Changing a nanobody against an Aeromonadaceae heme-binding protein

Target, the heme-binding protein: MTVAAACQTTVELASQDGGQPVCLAAVDASGALIYLYRMDGAPERLIAIALGKAYTAARMGVPTAMFRQRLLKEQLSLADFLDDKFTSLPGGLPLFEGERLIGAVGVSGRTLEDDVVLCQRFAERIRTRE

Starting binder, a nanobody: EVQLVESGGGLVQPGGSLRLSCAASGFDFEYYAMSWVRQAPGKGLEWVAVILAYVNHSDYVDSVKGRFTISRDNAKKSLYLQMNSLRAEDTAVYYCARNRNPYDTRDPDGLDVRGQGTLVTVSS

In silico complex, binder last:
Amino acid sequence: MTVAAACQTTVELASQDGGQPVCLAAVDASGALIYLYRMDGAPERLIAIALGKAYTAARMGVPTAMFRQRLLKEQLSLADFLDDKFTSLPGGLPLFEGERLIGAVGVSGRTLEDDVVLCQRFAERIRTRE
Amino acid sequence: EVQLVESGGGLVQPGGSLRLSCAASGFDFEYYAMSWVRQAPGKGLEWVAVILAYVNHSDYVDSVKGRFTISRDNAKKSLYLQMNSLRAEDTAVYYCARNRNPYDTRDPDGLDVRGQGTLVTVSS
């Protein structure tokens, strides 16, 4: 399923589940923007957050929730990584084809747990064949 | 090296309960979504349940919803499956499995490591 189609499916779920509107982002393996969608009513500030989650997941090759745990356990800060576009907010997921990183997705606008769940649904739709 | 070791299987009567355990070693357990899969005699693998990393979210195949509960203890690097109200059709070898990454919840191709399994027999 294309990124745009997967995003639309996820937005339909998010519009019907009674939760707050979200922003969704997809990036390639280098962290470059492929697609961004902000639902009607989602605050503009969510754009940078969704992009940062997707970017960080692509650059680090791990879920941003895992990156956050690493920072806490090793007593590191985001500044230690010398990239001011990083975020440790959960809700970013890498995309793999086998072992190959092909991109990442990010979701912002709800609780961190809900952002992760919606992000998971978005990632699953991208990987689903027609 | 990555290892998953299941235990807790056995013979139980219909309506009974069992709790399966899976001890994980050789990888950062808390990083991975984890699944239980099963193989009934003469059949292929069936996905049973998944639990995500970092979020309290689980999902189940419809035939076990309300009867089975997946859980994990990241400090003990352990995965569990509480099986209640067991039925004859639950008879299978149950495998603990590591998902390749957090978004591969139901896809058999998304499982990269599997244990040797523990047999559950539900029989009068």

The site on the target combines strand residues L93 to F96, loop residues G61 and P63, helical residues A65 and M66, and a helical face running from E113 to R127. Both chains are numbered sequentially, without an antibody numbering scheme. All structures and binding outcomes here are computed, not measured in the lab.

Each step alters the working design, meaning the best binder so far, and is kept only if predicted to improve it. The starting nanobody cannot be placed reliably on the target.

Step 1. Would the binder be expected to bind better or worse after P102W, in CDR3?

Prediction: Better. The binder now takes a defined position, with its tryptophan against target V62, P63, M66 and P94. The broad ring plausibly anchors it on this nonpolar patch. P102W is kept.

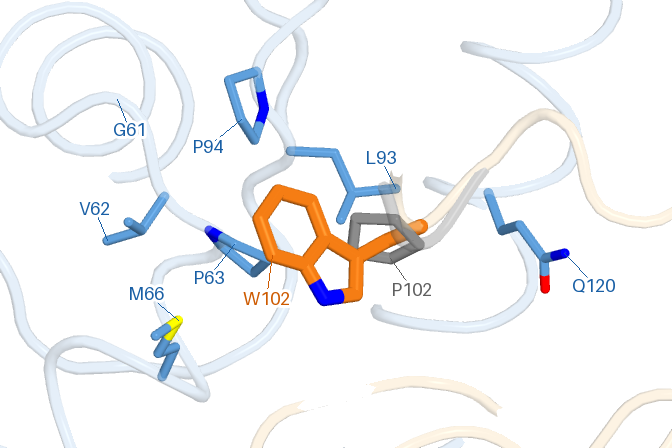
P102W, with the old side chain gray, the new one orange, and target residues including V62, P63, M66 and P94 blue. The close-ups each come from a single predicted structure, whose polar contacts are dashed; the text follows the consensus of the predictions, so the two can differ.

Step 2. Would the CDR3 variant R106K be predicted to bind more weakly than the working design, or more strongly?

Prediction: More weakly, most likely. The arginine sits near target R121, another positive charge. Lysine keeps that charge, and the binder's placement becomes uncertain. The contacts do not explain why.

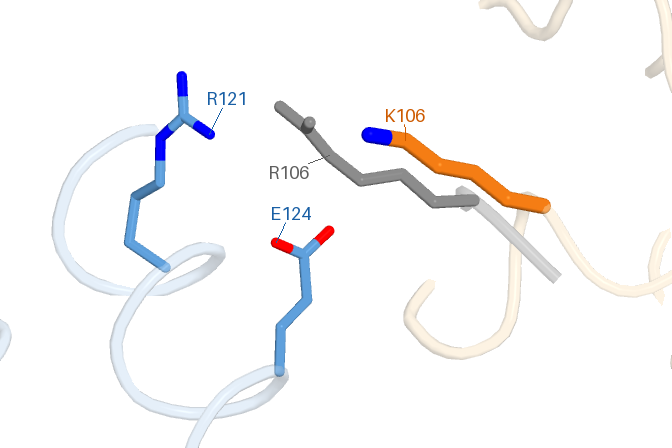
R106K with target R121 and E124.

Step 3. Does N56G, in CDR2, make the modelled binder stick better?

Prediction: No, it makes binding worse. The asparagine only grazes target E113, yet with glycine no reliable complex emerges. Added loop flexibility may matter more than the lost contact.

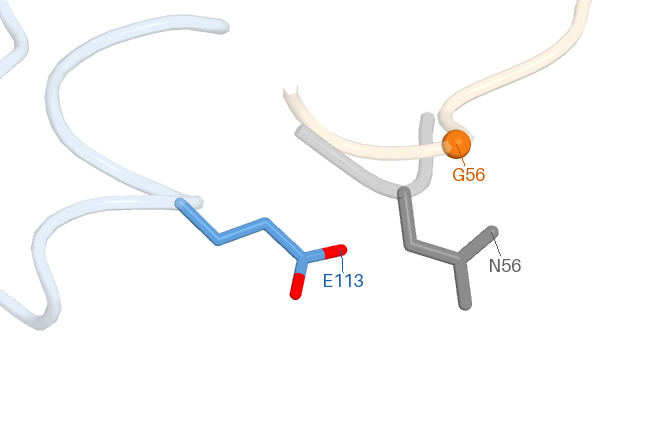
N56G with target E113.

Step 4. Would predicted binding be better or worse after Y103R, in CDR3?

Prediction: Far worse. The tyrosine lies against target L95, A123 and R127 and hydrogen-bonds to the backbone of target F96. Arginine leaves the binder without a settled position, perhaps because it gives up that fit and brings positive charge toward R127.

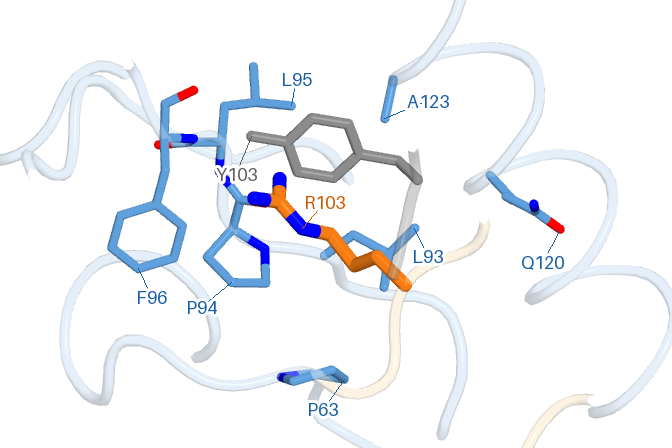
Y103R laid onto the earlier design's pose, with target residues including L95, F96 and A123.

Step 5. Should we expect the W102Q variant to bind more weakly or more strongly?

Prediction: More weakly. With glutamine replacing the ring that covers target V62, P63, M66 and P94, the placement is again uncertain. A smaller, polar side chain seems a poor match for this patch.

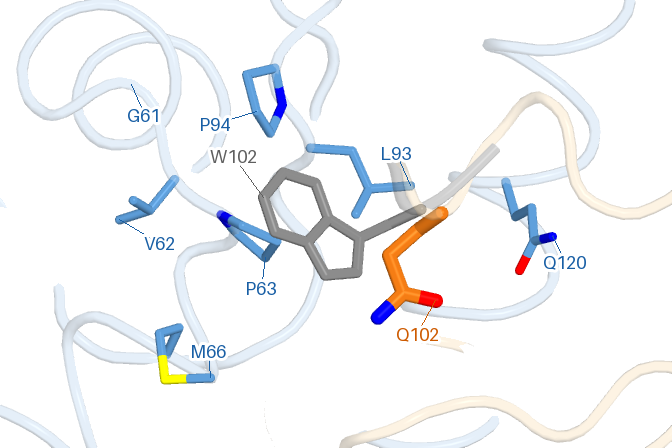
W102Q with target residues including V62, P63, M66 and P94.

Step 6. Do Y31D and A33N together, both in CDR1, improve predicted binding?

Prediction: Yes, greatly. Binder Y31 touches target M66 and hydrogen-bonds to target K73, whereas aspartate keeps only the M66 contact. Position 33 has no consistent contact before or after. In CDR3, the Y103 backbone gains a hydrogen bond to target Q120, and binder T105 settles against that same residue. The benefit may therefore be indirect, though neither change can be credited alone. Both are kept.

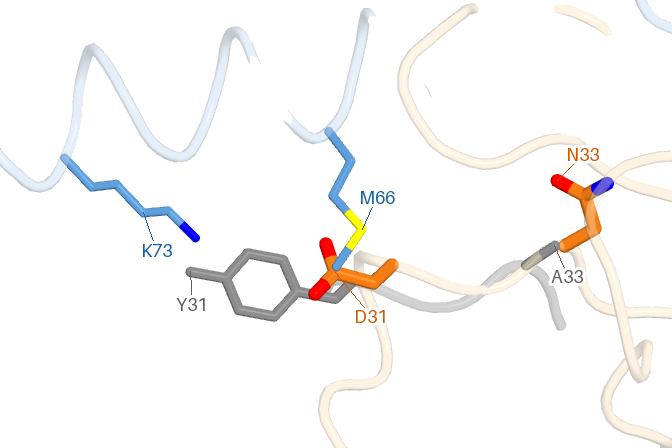
Y31D and A33N with target M66 and K73.

Step 7. Would the binder be expected to bind better or worse after Y54F, in CDR2?

Prediction: Better. The tyrosine meets target A65, M66 and Q69, while phenylalanine trades the polar Q69 for P63. Losing the hydroxyl probably suits these nonpolar neighbours. The backbone of binder T105 also gains a hydrogen bond to target E124. Y54F is kept.

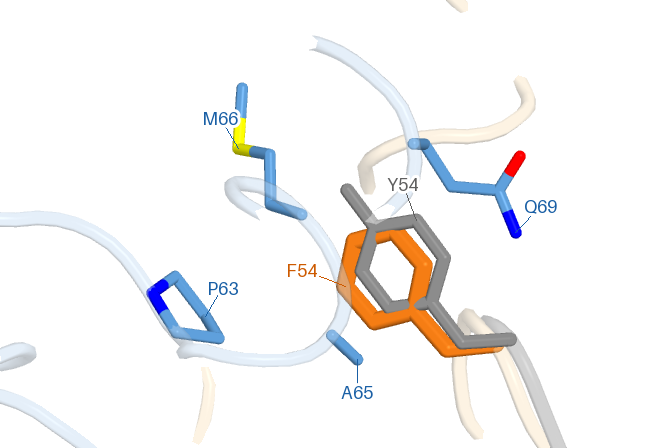
Y54F with target P63, A65, M66 and Q69.

Step 8. Would a variant with F54L and R106L be predicted to bind more weakly or more strongly?

Prediction: Much more weakly. Binder L54 still touches target P63, A65 and M66. Binder L106 removes the like-charge pairing with target R121, resting against target E124 and bonding to it through the backbone. Target Q120 gains a contact with binder L52, and its hydrogen bond moves from the binder's Y103 backbone to that of W102. The lost ring or this shift could be responsible, but the two changes cannot be separated.

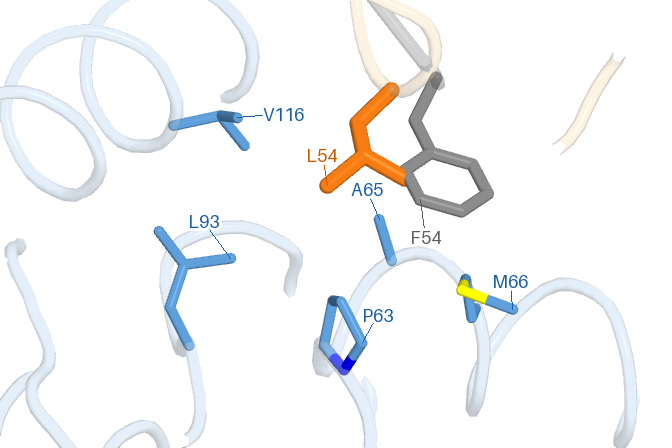
F54L with target residues including P63, A65 and M66.

Step 9. Do F54I and R106H make the modelled binder stick better?

Prediction: No, they make binding far worse. The isoleucine keeps target P63 and A65 but trades M66 for V116. The histidine replaces a like-charge pairing with hydrogen bonds to target R121 and E124. Those bonds look favorable, so suspicion falls on the loss of binder F54, although this pair cannot prove it.

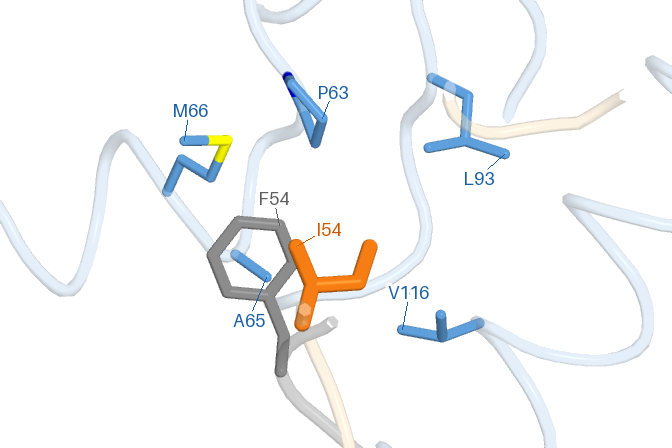
F54I with target residues including P63, A65, M66 and V116.

Step 10. Would predicted binding be better or worse after N56H and Y103S?

Prediction: Worse. Binder H56 brushes target E113, where the asparagine now has no lasting contact. Serine retains only target L95, losing the tyrosine's contacts with A123, E124 and R127 and its hydrogen bonds to F96 and Q120. Binder T105 loses its backbone bond to target E124. New contacts from binder L52, N101 and W102 apparently fail to compensate.

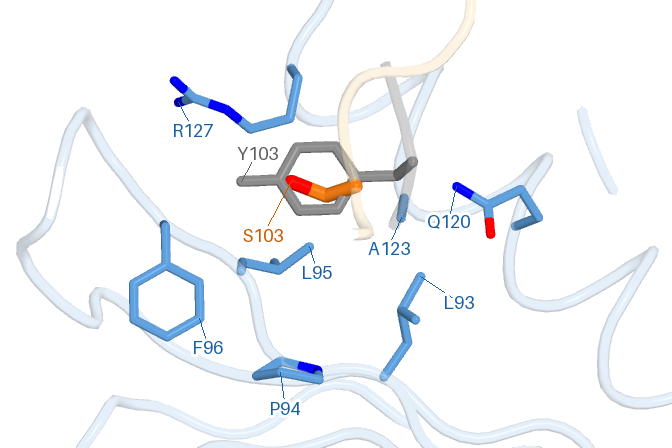
Y103S with target residues including L95, F96, Q120, A123 and R127.

Step 11. Should we expect Y103T alone to weaken or strengthen binding?

Prediction: Weaken it, by a lot. Threonine reaches target L95 and A123 but makes neither of the tyrosine's hydrogen bonds. Target E124 loses its bond to the binder's T105 backbone and ends up near binder D59, another negative charge. A short side chain seems unable to span this part of the site.

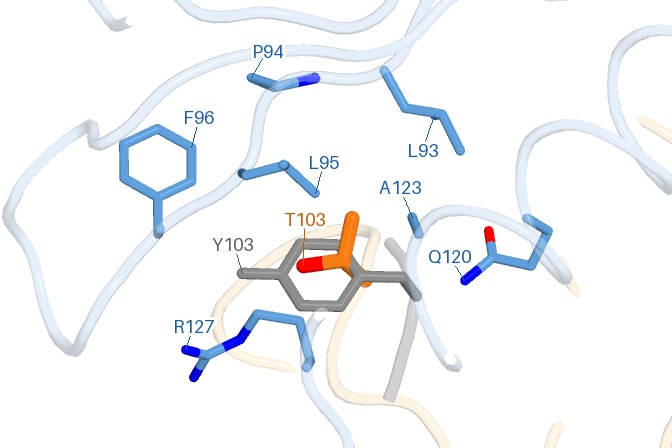
Y103T with target residues including L95, F96, Q120 and A123.

Step 12. Does W102F improve predicted binding?

Prediction: No, it makes binding far worse. Phenylalanine keeps target P63 and P94 but exchanges L93 for M66. Although binder L52 gains a contact with target Q120, binder Y103 loses its bond there, and binder F54 leaves P63. The smaller ring may fail to hold its neighbours in place.

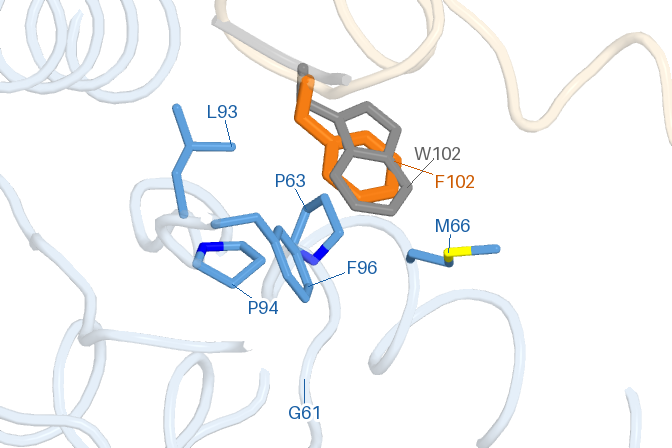
W102F with target residues including P63, M66, L93 and P94.

Step 13. Would the binder be expected to bind better or worse after V55F, in CDR2?

Prediction: Neither, it should be similar. Valine touches target E113 and V116, and phenylalanine adds P90 and L112. Reaching more of the target brings no evident benefit here, so the valine stays.

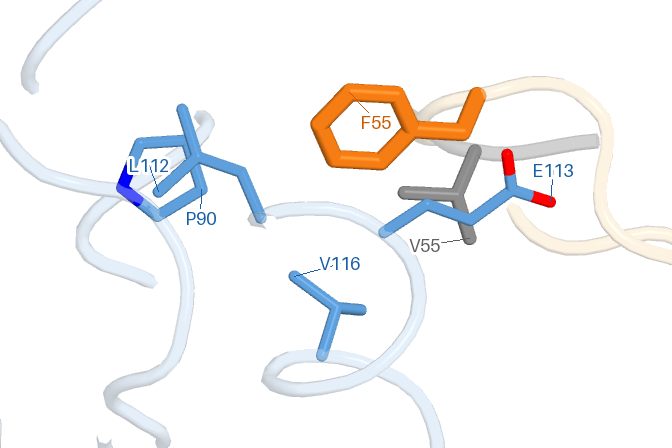
V55F with target P90, L112, E113 and V116.

Step 14. Would a variant with D31N in CDR1 and H57Y in CDR2 be predicted to bind more weakly or more strongly?

Prediction: Probably neither; roughly equal. Position 31 still meets target M66, and position 57 still meets target V117. Binder R106 gains a salt bridge to target E124, while binder D59 loses one to target R121 and binder T105 loses its backbone bond to E124. These effects may cancel, and neither change is kept.

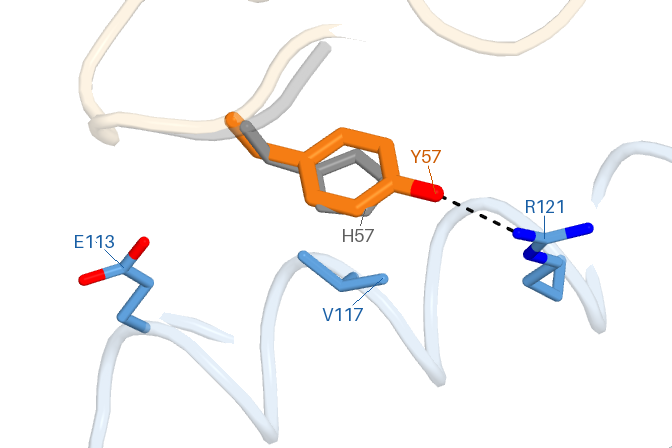
H57Y with target E113, V117 and R121.

Step 15. Do F54M and Y103W make the modelled binder stick better?

Prediction: No, they make binding far worse. Methionine keeps target A65 and M66 but trades P63 for Q69. Tryptophan preserves the tyrosine's contacts except the hydrogen bond to the target F96 backbone, which probably needs the hydroxyl. Either loss, or both, could account for the result.

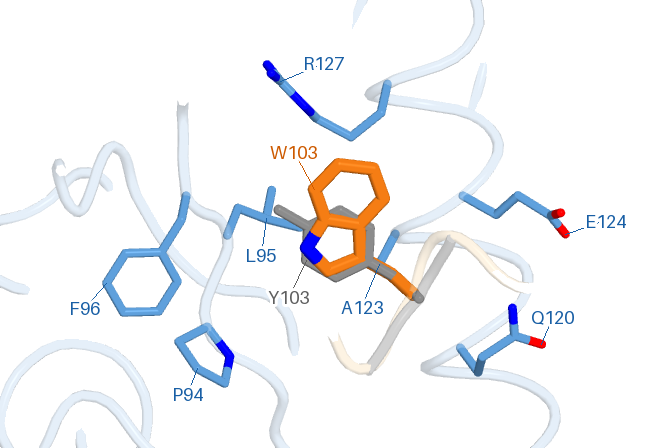
Y103W with target residues including L95, F96, A123, E124 and R127.

Step 16. Would predicted binding be better or worse after T105K, in CDR3?

Prediction: Far worse. Threonine hydrogen-bonds to target Q120 and E124. Lysine instead forms a salt bridge with E124, but also approaches the positive target R121. Binder F54 leaves target P63, and Q120 loses its bond to binder Y103 while engaging binder L52 and W102. The long, charged side chain appears to disrupt a compact polar network.

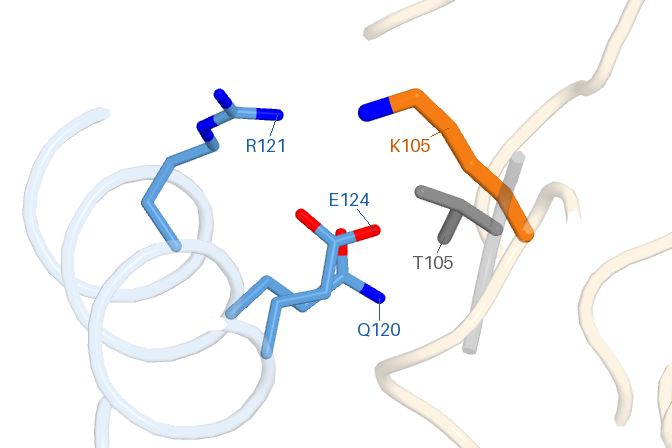
T105K with target Q120, R121 and E124.

Step 17. Should we expect W102P, which restores the starting residue, to weaken or strengthen binding?

Prediction: Weaken it greatly. Like tryptophan, proline touches target P63, L93 and P94. It adds a backbone bond to target Q120, while binder T105 loses its backbone bond to target E124. These contacts hardly explain so large a drop, though proline presumably covers less surface.

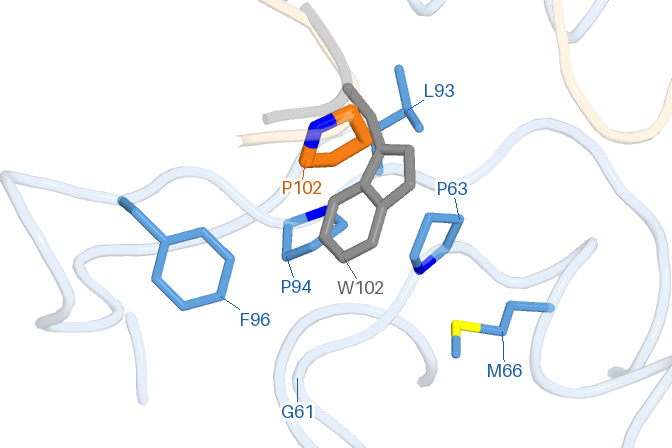
W102P with target residues including P63, L93 and P94.

The best design overall is the one from step 7, carrying Y31D, A33N, Y54F and P102W. It is predicted to bind far better than the start, with moderate confidence in the modelled interface.

Final binder: EVQLVESGGGLVQPGGSLRLSCAASGFDFEDYNMSWVRQAPGKGLEWVAVILAFVNHSDYVDSVKGRFTISRDNAKKSLYLQMNSLRAEDTAVYYCARNRNWYDTRDPDGLDVRGQGTLVTVSS

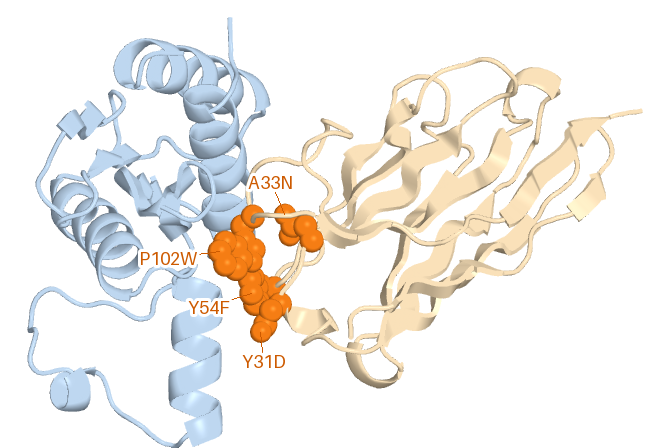
The final complex, with the target pale blue, the binder pale orange, and the side chains changed by Y31D, A33N, Y54F and P102W as orange spheres.

The predictions favor a binder built around particular aromatic side chains: tryptophan at 102 over target P63, L93 and P94, tyrosine at 103 between target L95 and the helix with a hydrogen bond to the F96 backbone, and phenylalanine at 54 on target P63, A65 and M66. Beside them, they favor a small, polar threonine at 105 for target Q120 and E124. Binder V55 and H57 rest along the helix, and binder D59 pairs with target R121. Binder D31 and N33 help as a pair, though the charge at 31 appears dispensable, and larger rings are tolerated at 55 and 57 without gain.

The predictions argue against smaller side chains at binder position 102, short or positive ones at 103, glycine at 56, and lysine at 105 or 106. Nonaromatic residues at 54 and tryptophan at 103 also look risky, although each appears only alongside another change.